Interviewer: Our starting design is a 64-residue minibinder, and the target is a metallo-beta-lactamase domain-containing protein from Bacillales.

Target sequence: MSWMVCPVGPIQANCYVIKDKNSNQSLIIDPGEEFEKIEAIVAREQLEPIAILLTHAHFDHIGALDQARDAWRIPVCLHQDEADWLDDPKKNGSSFFSMIQPVCARKAEVLLSGGQRLSIGSFACKVLHTPGHSPGGVSFYFEQLKTVFCGDALFRGSIGRSDQFGGNHEQLLSSIEQQLLTLPEDTVACPGHGPSTTIVKEAESNPFLI

Starting binder: MFMNRKEARKLFKRILKYIEKEFKKKGKKPTKKELEEFVKEFDEKFGRMFSTKEYKEYERKRNR

A model of the two together, with the target as the first chain:
């Protein structure tokens, strides 16, 4: 099992492609924009996507969602607290810029509640509820990878904004402390924007956490 | 994500380039009024990214 990152769109949200070494099955995390770029990686690696996992439903993480879902005929997993955000440009934030086309995507097939194990094909992960940047933010922890895909909760040297619709700063700090900083220290954190980091590095040096 | 001024400038240019590209696909270019509105929208969304405490701490740590 391994992963690849594909930064997409004007906001450069990170789309992740998780692949199994023993099969061509793959997971897609946050297909935010530029479906053709994501599709090219999947084709180059000769992969078969089997599900889409959303860390949260902000527009820069969902902009290619229906293109990806329809091309591969696969289900979408999203936390229940953001179930109605996919087709609501005010909630997902896509209506903010008047010159950018609003994002409206169909509903997710699988609603997550957090605190659960998720098994899809050969893949298994823990779904951590990490709200505060948004109310339904989740992090996908893959023990076999020693890696957590944490969306916009935690970044290298930063944390998510909490001043947008449904945001809560103290909730976000609690989520990071209770759900992310309690992971094994050598866990790789793959954020929704920017470079990867480790839990120990952020615990020791992140200016928003120390 | 919290950003310093250099990071914000890069993002501004990237979003504007994206907008111009999308308009060009439709045989258009943004009007002066539309560009002025984008500047205001960008400043509103990204010009105030922190509480004062968080912003001051972020700038202190990142400007070493």
């Amino acid at each position: 099992m391994s992963w690849m990152v594909c930064p997409v769109g004007p906001i450069q949200a990170n789309c992740y492609v998780i692949k199994d070494k023993n099969s061509n099955q793959s997971l897609i995390i946050d297909p935010g924009e530029e479906f053709e770029k994501i599709e090219a990686i999947v084709a180059r690696e000769q992969l078969e996507p089997i599900a889409i996992l959303l860390t949260h439903a902000h527009f820069d993480h969902i902009g290619a969602l229906d293109q990806a879902r329809d091309a591969w005929r696969i289900p979408v997993c999203l936390h229940q607290d953001e179930a109605d955000w996919l087709d609501d440009p005010k909630k997902n934030g896509s209506s903010f810029f008047s010159m950018i086309q609003p994002v409206c995507a169909r509903k997710a097939e699988v609603l997550l509640s957090g605190g659960q194990r998720l098994s899809i094909g050969s893949f298994a992960c823990k779904v951590l509820h990490t709200p505060g940047h948004s109310p339904g933010g989740v992090s996908f922890y893959f023990e076999q990878l020693k890696t957590v895909f944490c969306g916009d909760a935690l970044f290298r040297g930063s944390i998510g904004r909490s001043d947008q619709f449904g945001g809560n700063h103290e909730q976000l700090l609690s989520s990071i402390e209770q759900q992310l900083l309690t992971l094994p220290e050598d866990t790789v954190a793959c954020p929704g924007h920017g470079p990867s980091t480790t839990i120990v590095k952020e615990a020791e040096s992140n200016p928003f956490l120390i | 994500m919290f950003m310093n001024r250099k990071e914000a400038r890069k993002l501004f240019k990237r979003i504007l380039k994206y907008i111009e590209k999308e308009f060009k696909k439709k045989g258009k270019k943004p009007t002066k009024k539309e560009l002025e509105e984008f500047v205001k929208e960008f400043d509103e969304k990204f010009g105030r990214m922190f509480s004062t405490k968080e912003y001051k701490e972020y700038e202190r740590k990142r400007n070493r």

How does it sit?

Designer: Binder helix 1 lies against the target's P10, I11, Q12, M99 and I100. Helix 2 follows the target's stretch from F96 to M99 and reaches R161 and Q164. The N-terminus meets the target's F155 and F208, while helix 3 touches its H169, P207 and F208. All structures and outcomes here are computed, with each change judged from a predicted interface rather than measured.

Interviewer: Each mutant is built on the best design so far, our template. What happens with F38L and F46M in helix 2?

Designer: Both phenylalanines touch the target's F97, and F38 also meets M99. The mutant is far less likely to bind, by the model, and has no reliable pose. Losing aromatic surface around F97 may be the cause, though neither swap can be blamed individually.

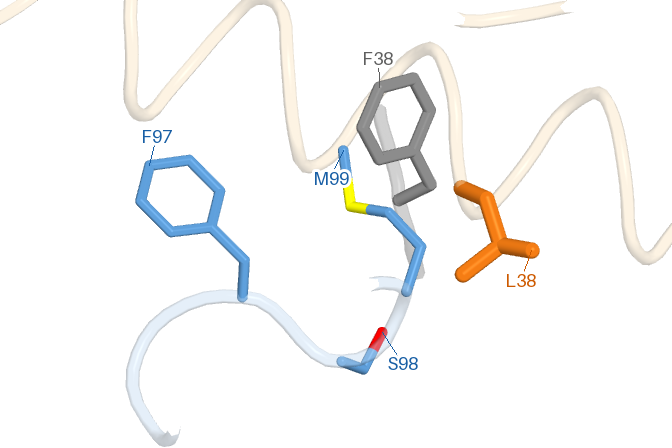
F38L beside target F97, S98 and M99, with the old side chain gray, the new one orange and target residues blue. Each close-up shows one of several predicted models, with close polar atoms joined by dashes; the text goes by what most predictions agree on, which may be fewer bonds.

Interviewer: What about E54L, in helix 3?

Designer: The glutamate rests against the target's H169 and hydrogen-bonds to it. Predicted binding is about the same, and the template stays. Leucine finds no consistent partner, so that hydrogen bond seems to contribute little.

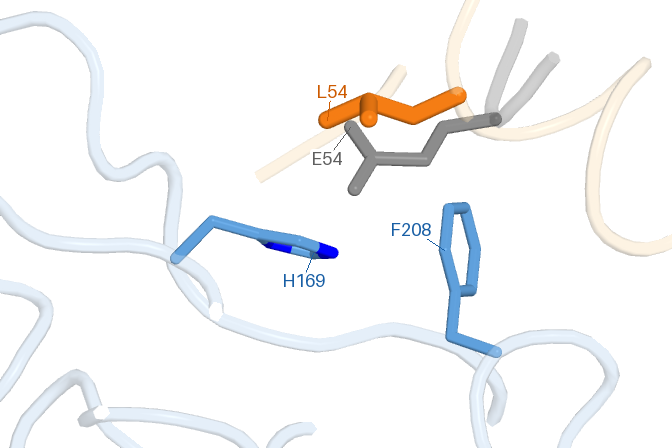
E54L with target H169 and F208.

Interviewer: And F38P with E41H?

Designer: F38 lies against the target's F97 and M99. E41 touches F97 and S98, hydrogen-bonding to both the serine's side chain and its backbone. This is a large predicted loss, with no dependable placement for the binder. Proline could disrupt helix 2, and histidine may not reproduce those bonds; either might suffice.

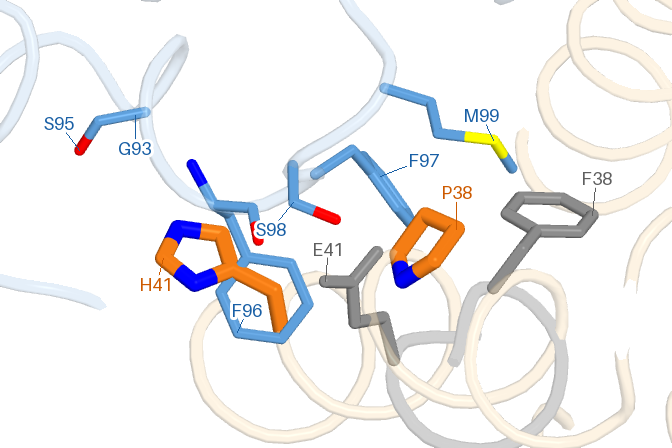
E41H and F38P, laid onto the earlier design's pose, with target F96, F97, S98 and M99.

Interviewer: How does R14W with E34T fare?

Designer: The binder's R14, in helix 1, contacts the target's P10 and Q12, and its E34, in helix 2, leans on M99. The pair ranks far worse, and the pose becomes uncertain. Tryptophan may fit poorly where a flexible arginine sits, and threonine is less suited to helices, but their effects cannot be separated.

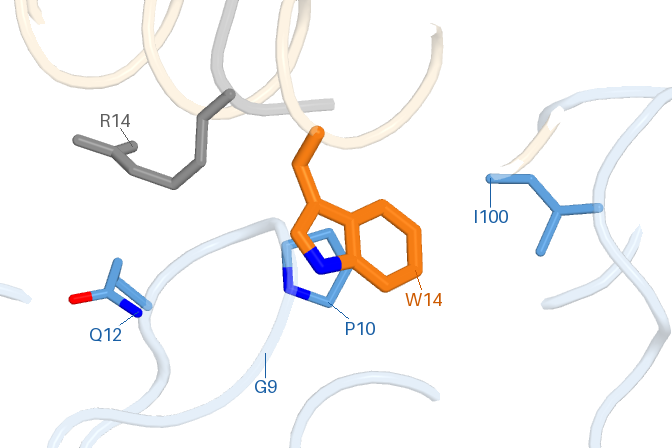
R14W near target G9, P10, Q12 and I100.

Interviewer: Suppose we combine E41D and E54I.

Designer: These glutamates hydrogen-bond to the target's S98 and H169, respectively. Predicted binding is far weaker, without a trustworthy pose. Since position 54 tolerates leucine, suspicion falls on E41D, which keeps the charge but shortens the reach by a carbon. Isoleucine could still play a part.

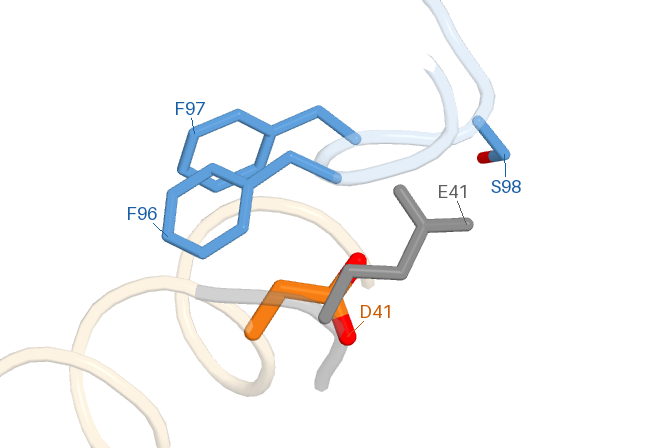
E41D with target F96, F97 and S98.

Interviewer: What do E34R and E54P do?

Designer: The binder's E34 touches the target's M99, and E54 meets H169. The result is a predicted loss. Arginine still reaches M99, while proline has no stable target contact. The binder's P30 now meets M99 and F38 leaves it. Either the charge reversal or a proline within helix 3 could be responsible.

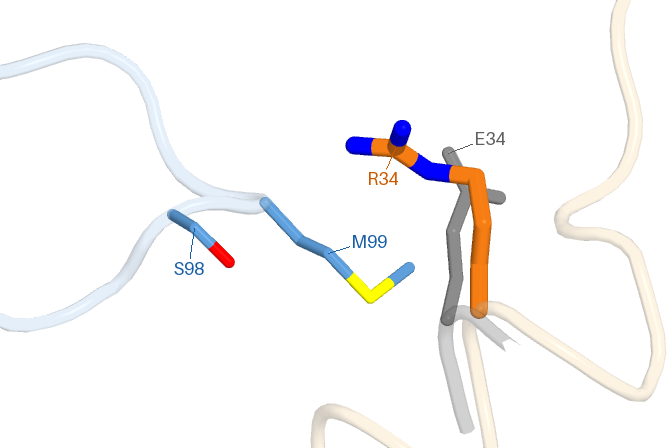
E34R beside target S98 and M99.

Interviewer: Take E41V together with Y58L.

Designer: E41 holds the target's S98 and touches F97, while Y58, in helix 3, rests on F208. By the model, this mutant is much less likely to bind, and no convincing pose emerges. Valine's side chain cannot hydrogen-bond and leucine lacks tyrosine's ring, so both swaps are plausible causes.

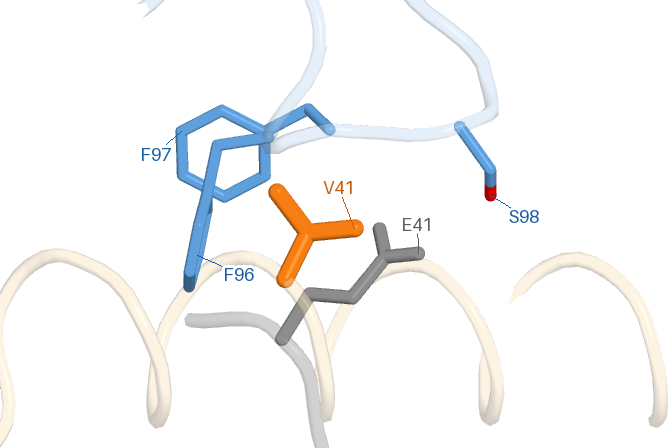
E41V, laid onto the earlier design's pose, with target F96, F97 and S98.

Interviewer: How about F2V with K45M?

Designer: F2, in the N-terminal loop, touches the target's F208. K45, in helix 2, lies along F96 and F97, hydrogen-bonds to Q164 and has a backbone hydrogen bond with R161. The mutant ranks worse. Methionine keeps both phenylalanine contacts, adds G93 and has backbone hydrogen bonds with R161 and Q164, but valine makes no lasting contact.

The pose also shifts. The binder's M1 leaves the target's F155, and its Y18 loses a hydrogen bond to E33, while helix 2 gains contacts with I11, M99 and I100. A loosened N-terminus may contribute, although the swaps are entangled.

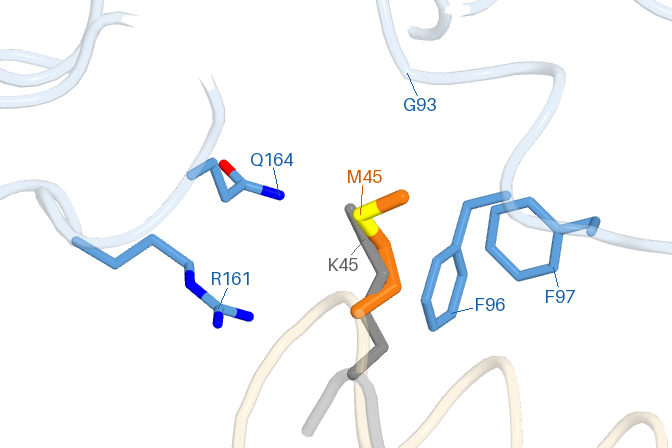
K45M among target G93, F96, F97, R161 and Q164.

Interviewer: And F2A alone?

Designer: That removes the ring lying against the target's F208. Predicted binding is weaker. Alanine hardly reaches F208, which suggests that this position needs a sizeable hydrophobic side chain to secure the end of the chain.

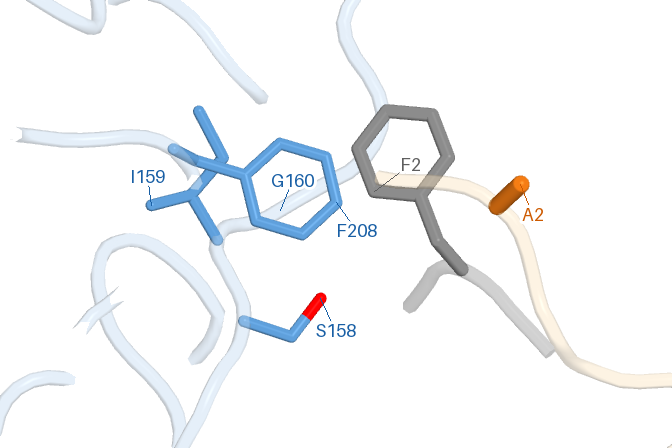
F2A with target S158, I159, G160 and F208.

Interviewer: What comes of E44K?

Designer: E44, in helix 2, sits against the target's F96. The mutant is less likely to bind, by the model. Lysine still touches F96, but the binder's Y18 loses its bond to the target's E33, and contacts around M99 and I100 rearrange. The local contact does not explain the loss. Perhaps a positive charge sits poorly near the binder's own K45 and R48.

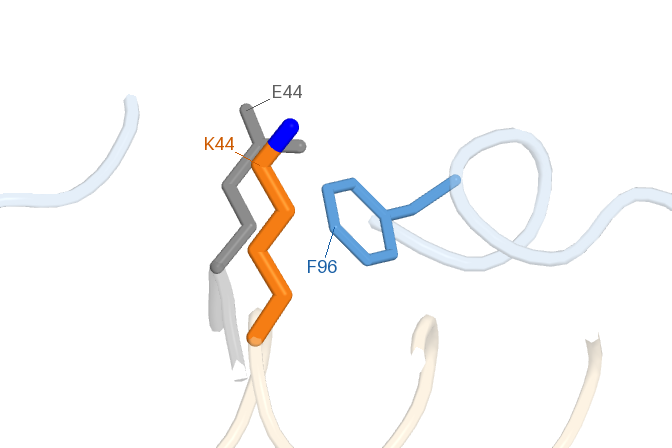
E44K beside target F96.

Interviewer: Consider Y18Q and I19F, in helix 1.

Designer: Y18 touches the target's P10 and I100 and hydrogen-bonds to E33, while I19 contacts M99 and I100. Together the swaps give a predicted loss. Glutamine retains only I100, and phenylalanine keeps both of isoleucine's partners. The binder's I15 and F42 gain contact with F97, and F38 loses M99. Giving up tyrosine's ring and hydroxyl may be costly, or the bulkier residue 19 may crowd its neighbors.

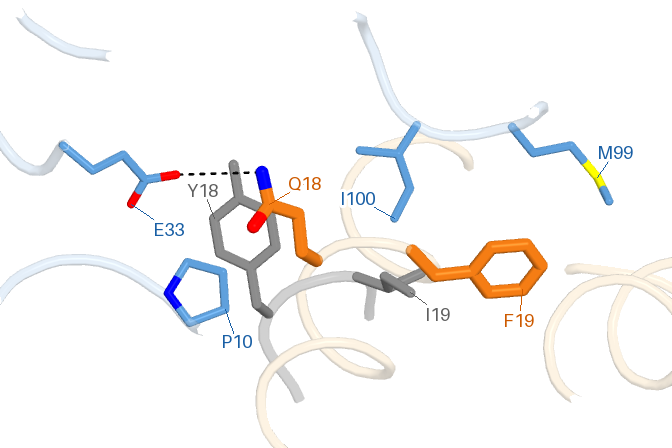
Y18Q and I19F with target P10, E33, M99 and I100.

Interviewer: What does K45F do?

Designer: The lysine runs along the target's F96 and F97, with a hydrogen bond to Q164 and a backbone one with R161. This is a predicted gain, and the mutant becomes the template. Phenylalanine gives up the Q164 bond but nestles against F96, F97, R161 and Q164, keeping the backbone bond. A rigid ring probably fills this partly aromatic site better than a flexible, charged chain.

The binder's F2 also gains contact with the target's G160 and a backbone-to-backbone hydrogen bond with I159, although Y18 leaves I100 and F46 leaves F97.

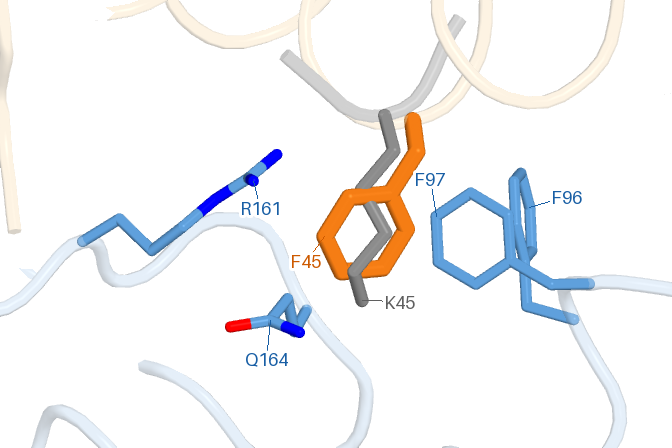
K45F among target F96, F97, R161 and Q164.

Interviewer: On that template, what about F42W with F45T?

Designer: F42, in helix 2, touches the target's F97, and F45 occupies the site just described. The mutant ranks far worse. Tryptophan only grazes F97. Threonine keeps F96, F97 and the backbone bond, but no longer packs against R161 or Q164, and the binder's I19 loses I100. Threonine may be too small for the site, though this pair leaves tryptophan's own effect unknown.

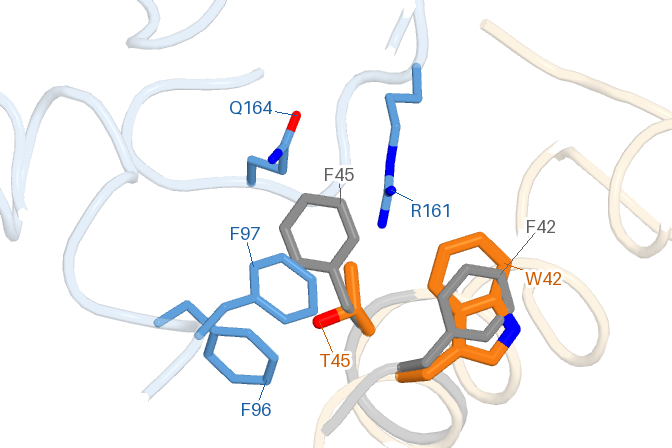
F45T and F42W with target F96, F97, R161 and Q164.

Interviewer: And F45M by itself?

Designer: It replaces the ring that meets the target's F96, F97, R161 and Q164. Predicted binding is much weaker. Methionine retains the phenylalanines and the backbone bond but loses the packing on R161 and Q164. The binder's F2 also loses its backbone hydrogen bonds with S158 and I159, despite added contacts elsewhere for L11, Y18 and E41. Hydrophobicity alone seems insufficient: the ring's shape may help seat the N-terminus too.

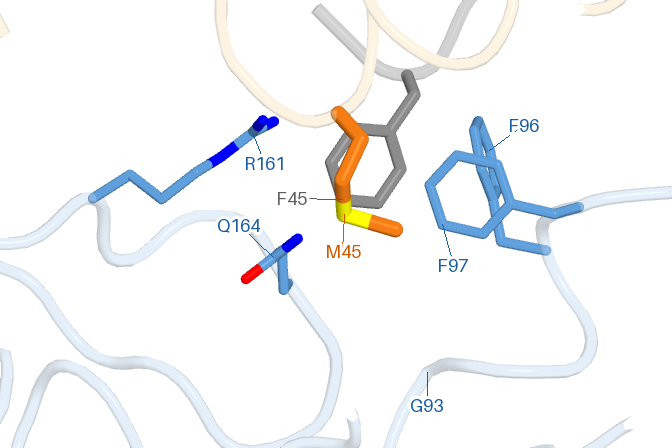
F45M with target G93, F96, F97, R161 and Q164.

Interviewer: What happens when I19L accompanies F42W?

Designer: I19 contacts the target's M99 and I100, and F42 contacts F97. This mutant is more likely to bind, by the model, and takes over as the template. Leucine keeps only M99, while tryptophan spans I11 and F97. The binder's M1, I15 and Y18 gain the target's S158, P10 and G9, respectively; its R14, E34 and F38 lose P10, M99 and F97.

The larger ring may usefully bridge these target loops, but leucine could share the credit. Tryptophan is evidently acceptable here with F45 present, which points toward threonine in the earlier pairing.

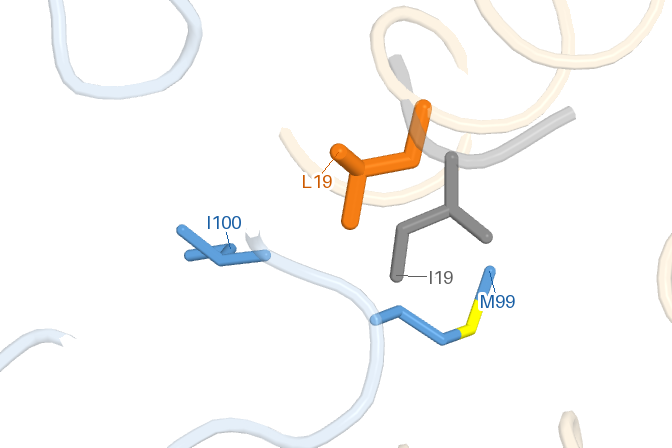
I19L beside target M99 and I100.

Interviewer: How does E41N fare?

Designer: The glutamate touches the target's F97 and hydrogen-bonds to the side chain and backbone of S98. The swap brings a large predicted loss and leaves the pose unresolved. Asparagine is polar, but shorter and uncharged. Given the histidine, aspartate and valine mutants, the site probably needs glutamate's reach and carboxylate together, though only this swap isolates the position.

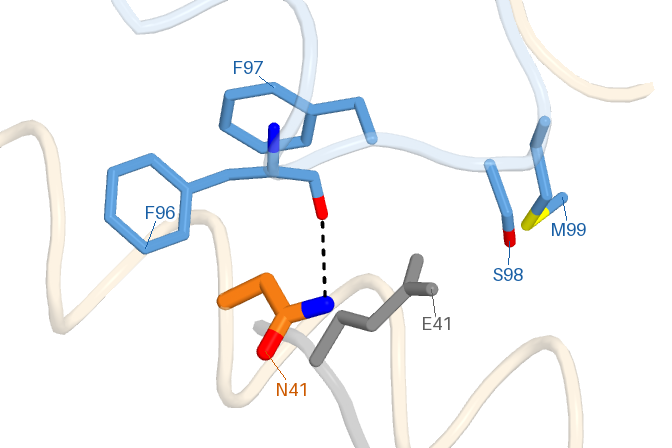
E41N with target F96, F97, S98 and M99.

Interviewer: Which design comes out best overall?

Designer: The one carrying I19L, F42W and K45F. It ranks far better than the start, and its interface is predicted with confidence.

Final binder: MFMNRKEARKLFKRILKYLEKEFKKKGKKPTKKELEEFVKEWDEFFGRMFSTKEYKEYERKRNR

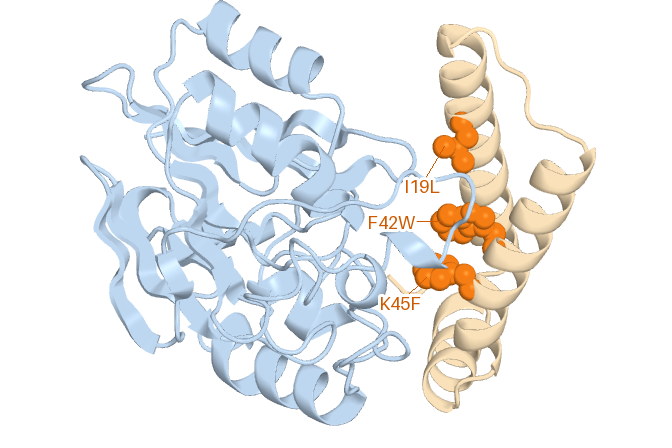
The whole final complex, with the target pale blue, the binder pale orange and side chains that differ from the start as orange spheres.

Interviewer: So what does this target want from a binder?

Designer: The predictions favor a helix laid along the target's F96 to M99, with glutamate at binder position 41 to hold S98 and phenylalanine at 45 against F96, F97, R161 and Q164. They also favor tryptophan at 42, spanning I11 and F97, paired with leucine at 19 on M99. Position 2 does best with its phenylalanine, which meets F208 while its backbone bonds to S158 and I159.

Tyrosine at 18, bonded to the target's E33, and the aromatics at 38, 46 and 58 look worth keeping, though that evidence comes only from paired swaps. The binder's R48 forms a salt bridge with D163 in the final model, but its importance is untested. Position 54 can give up its bond to H169 at little predicted cost.

The predictions argue against shortening or neutralizing E41, removing the ring at 2 or 45, placing lysine at 44 and, less certainly, putting proline into the helices.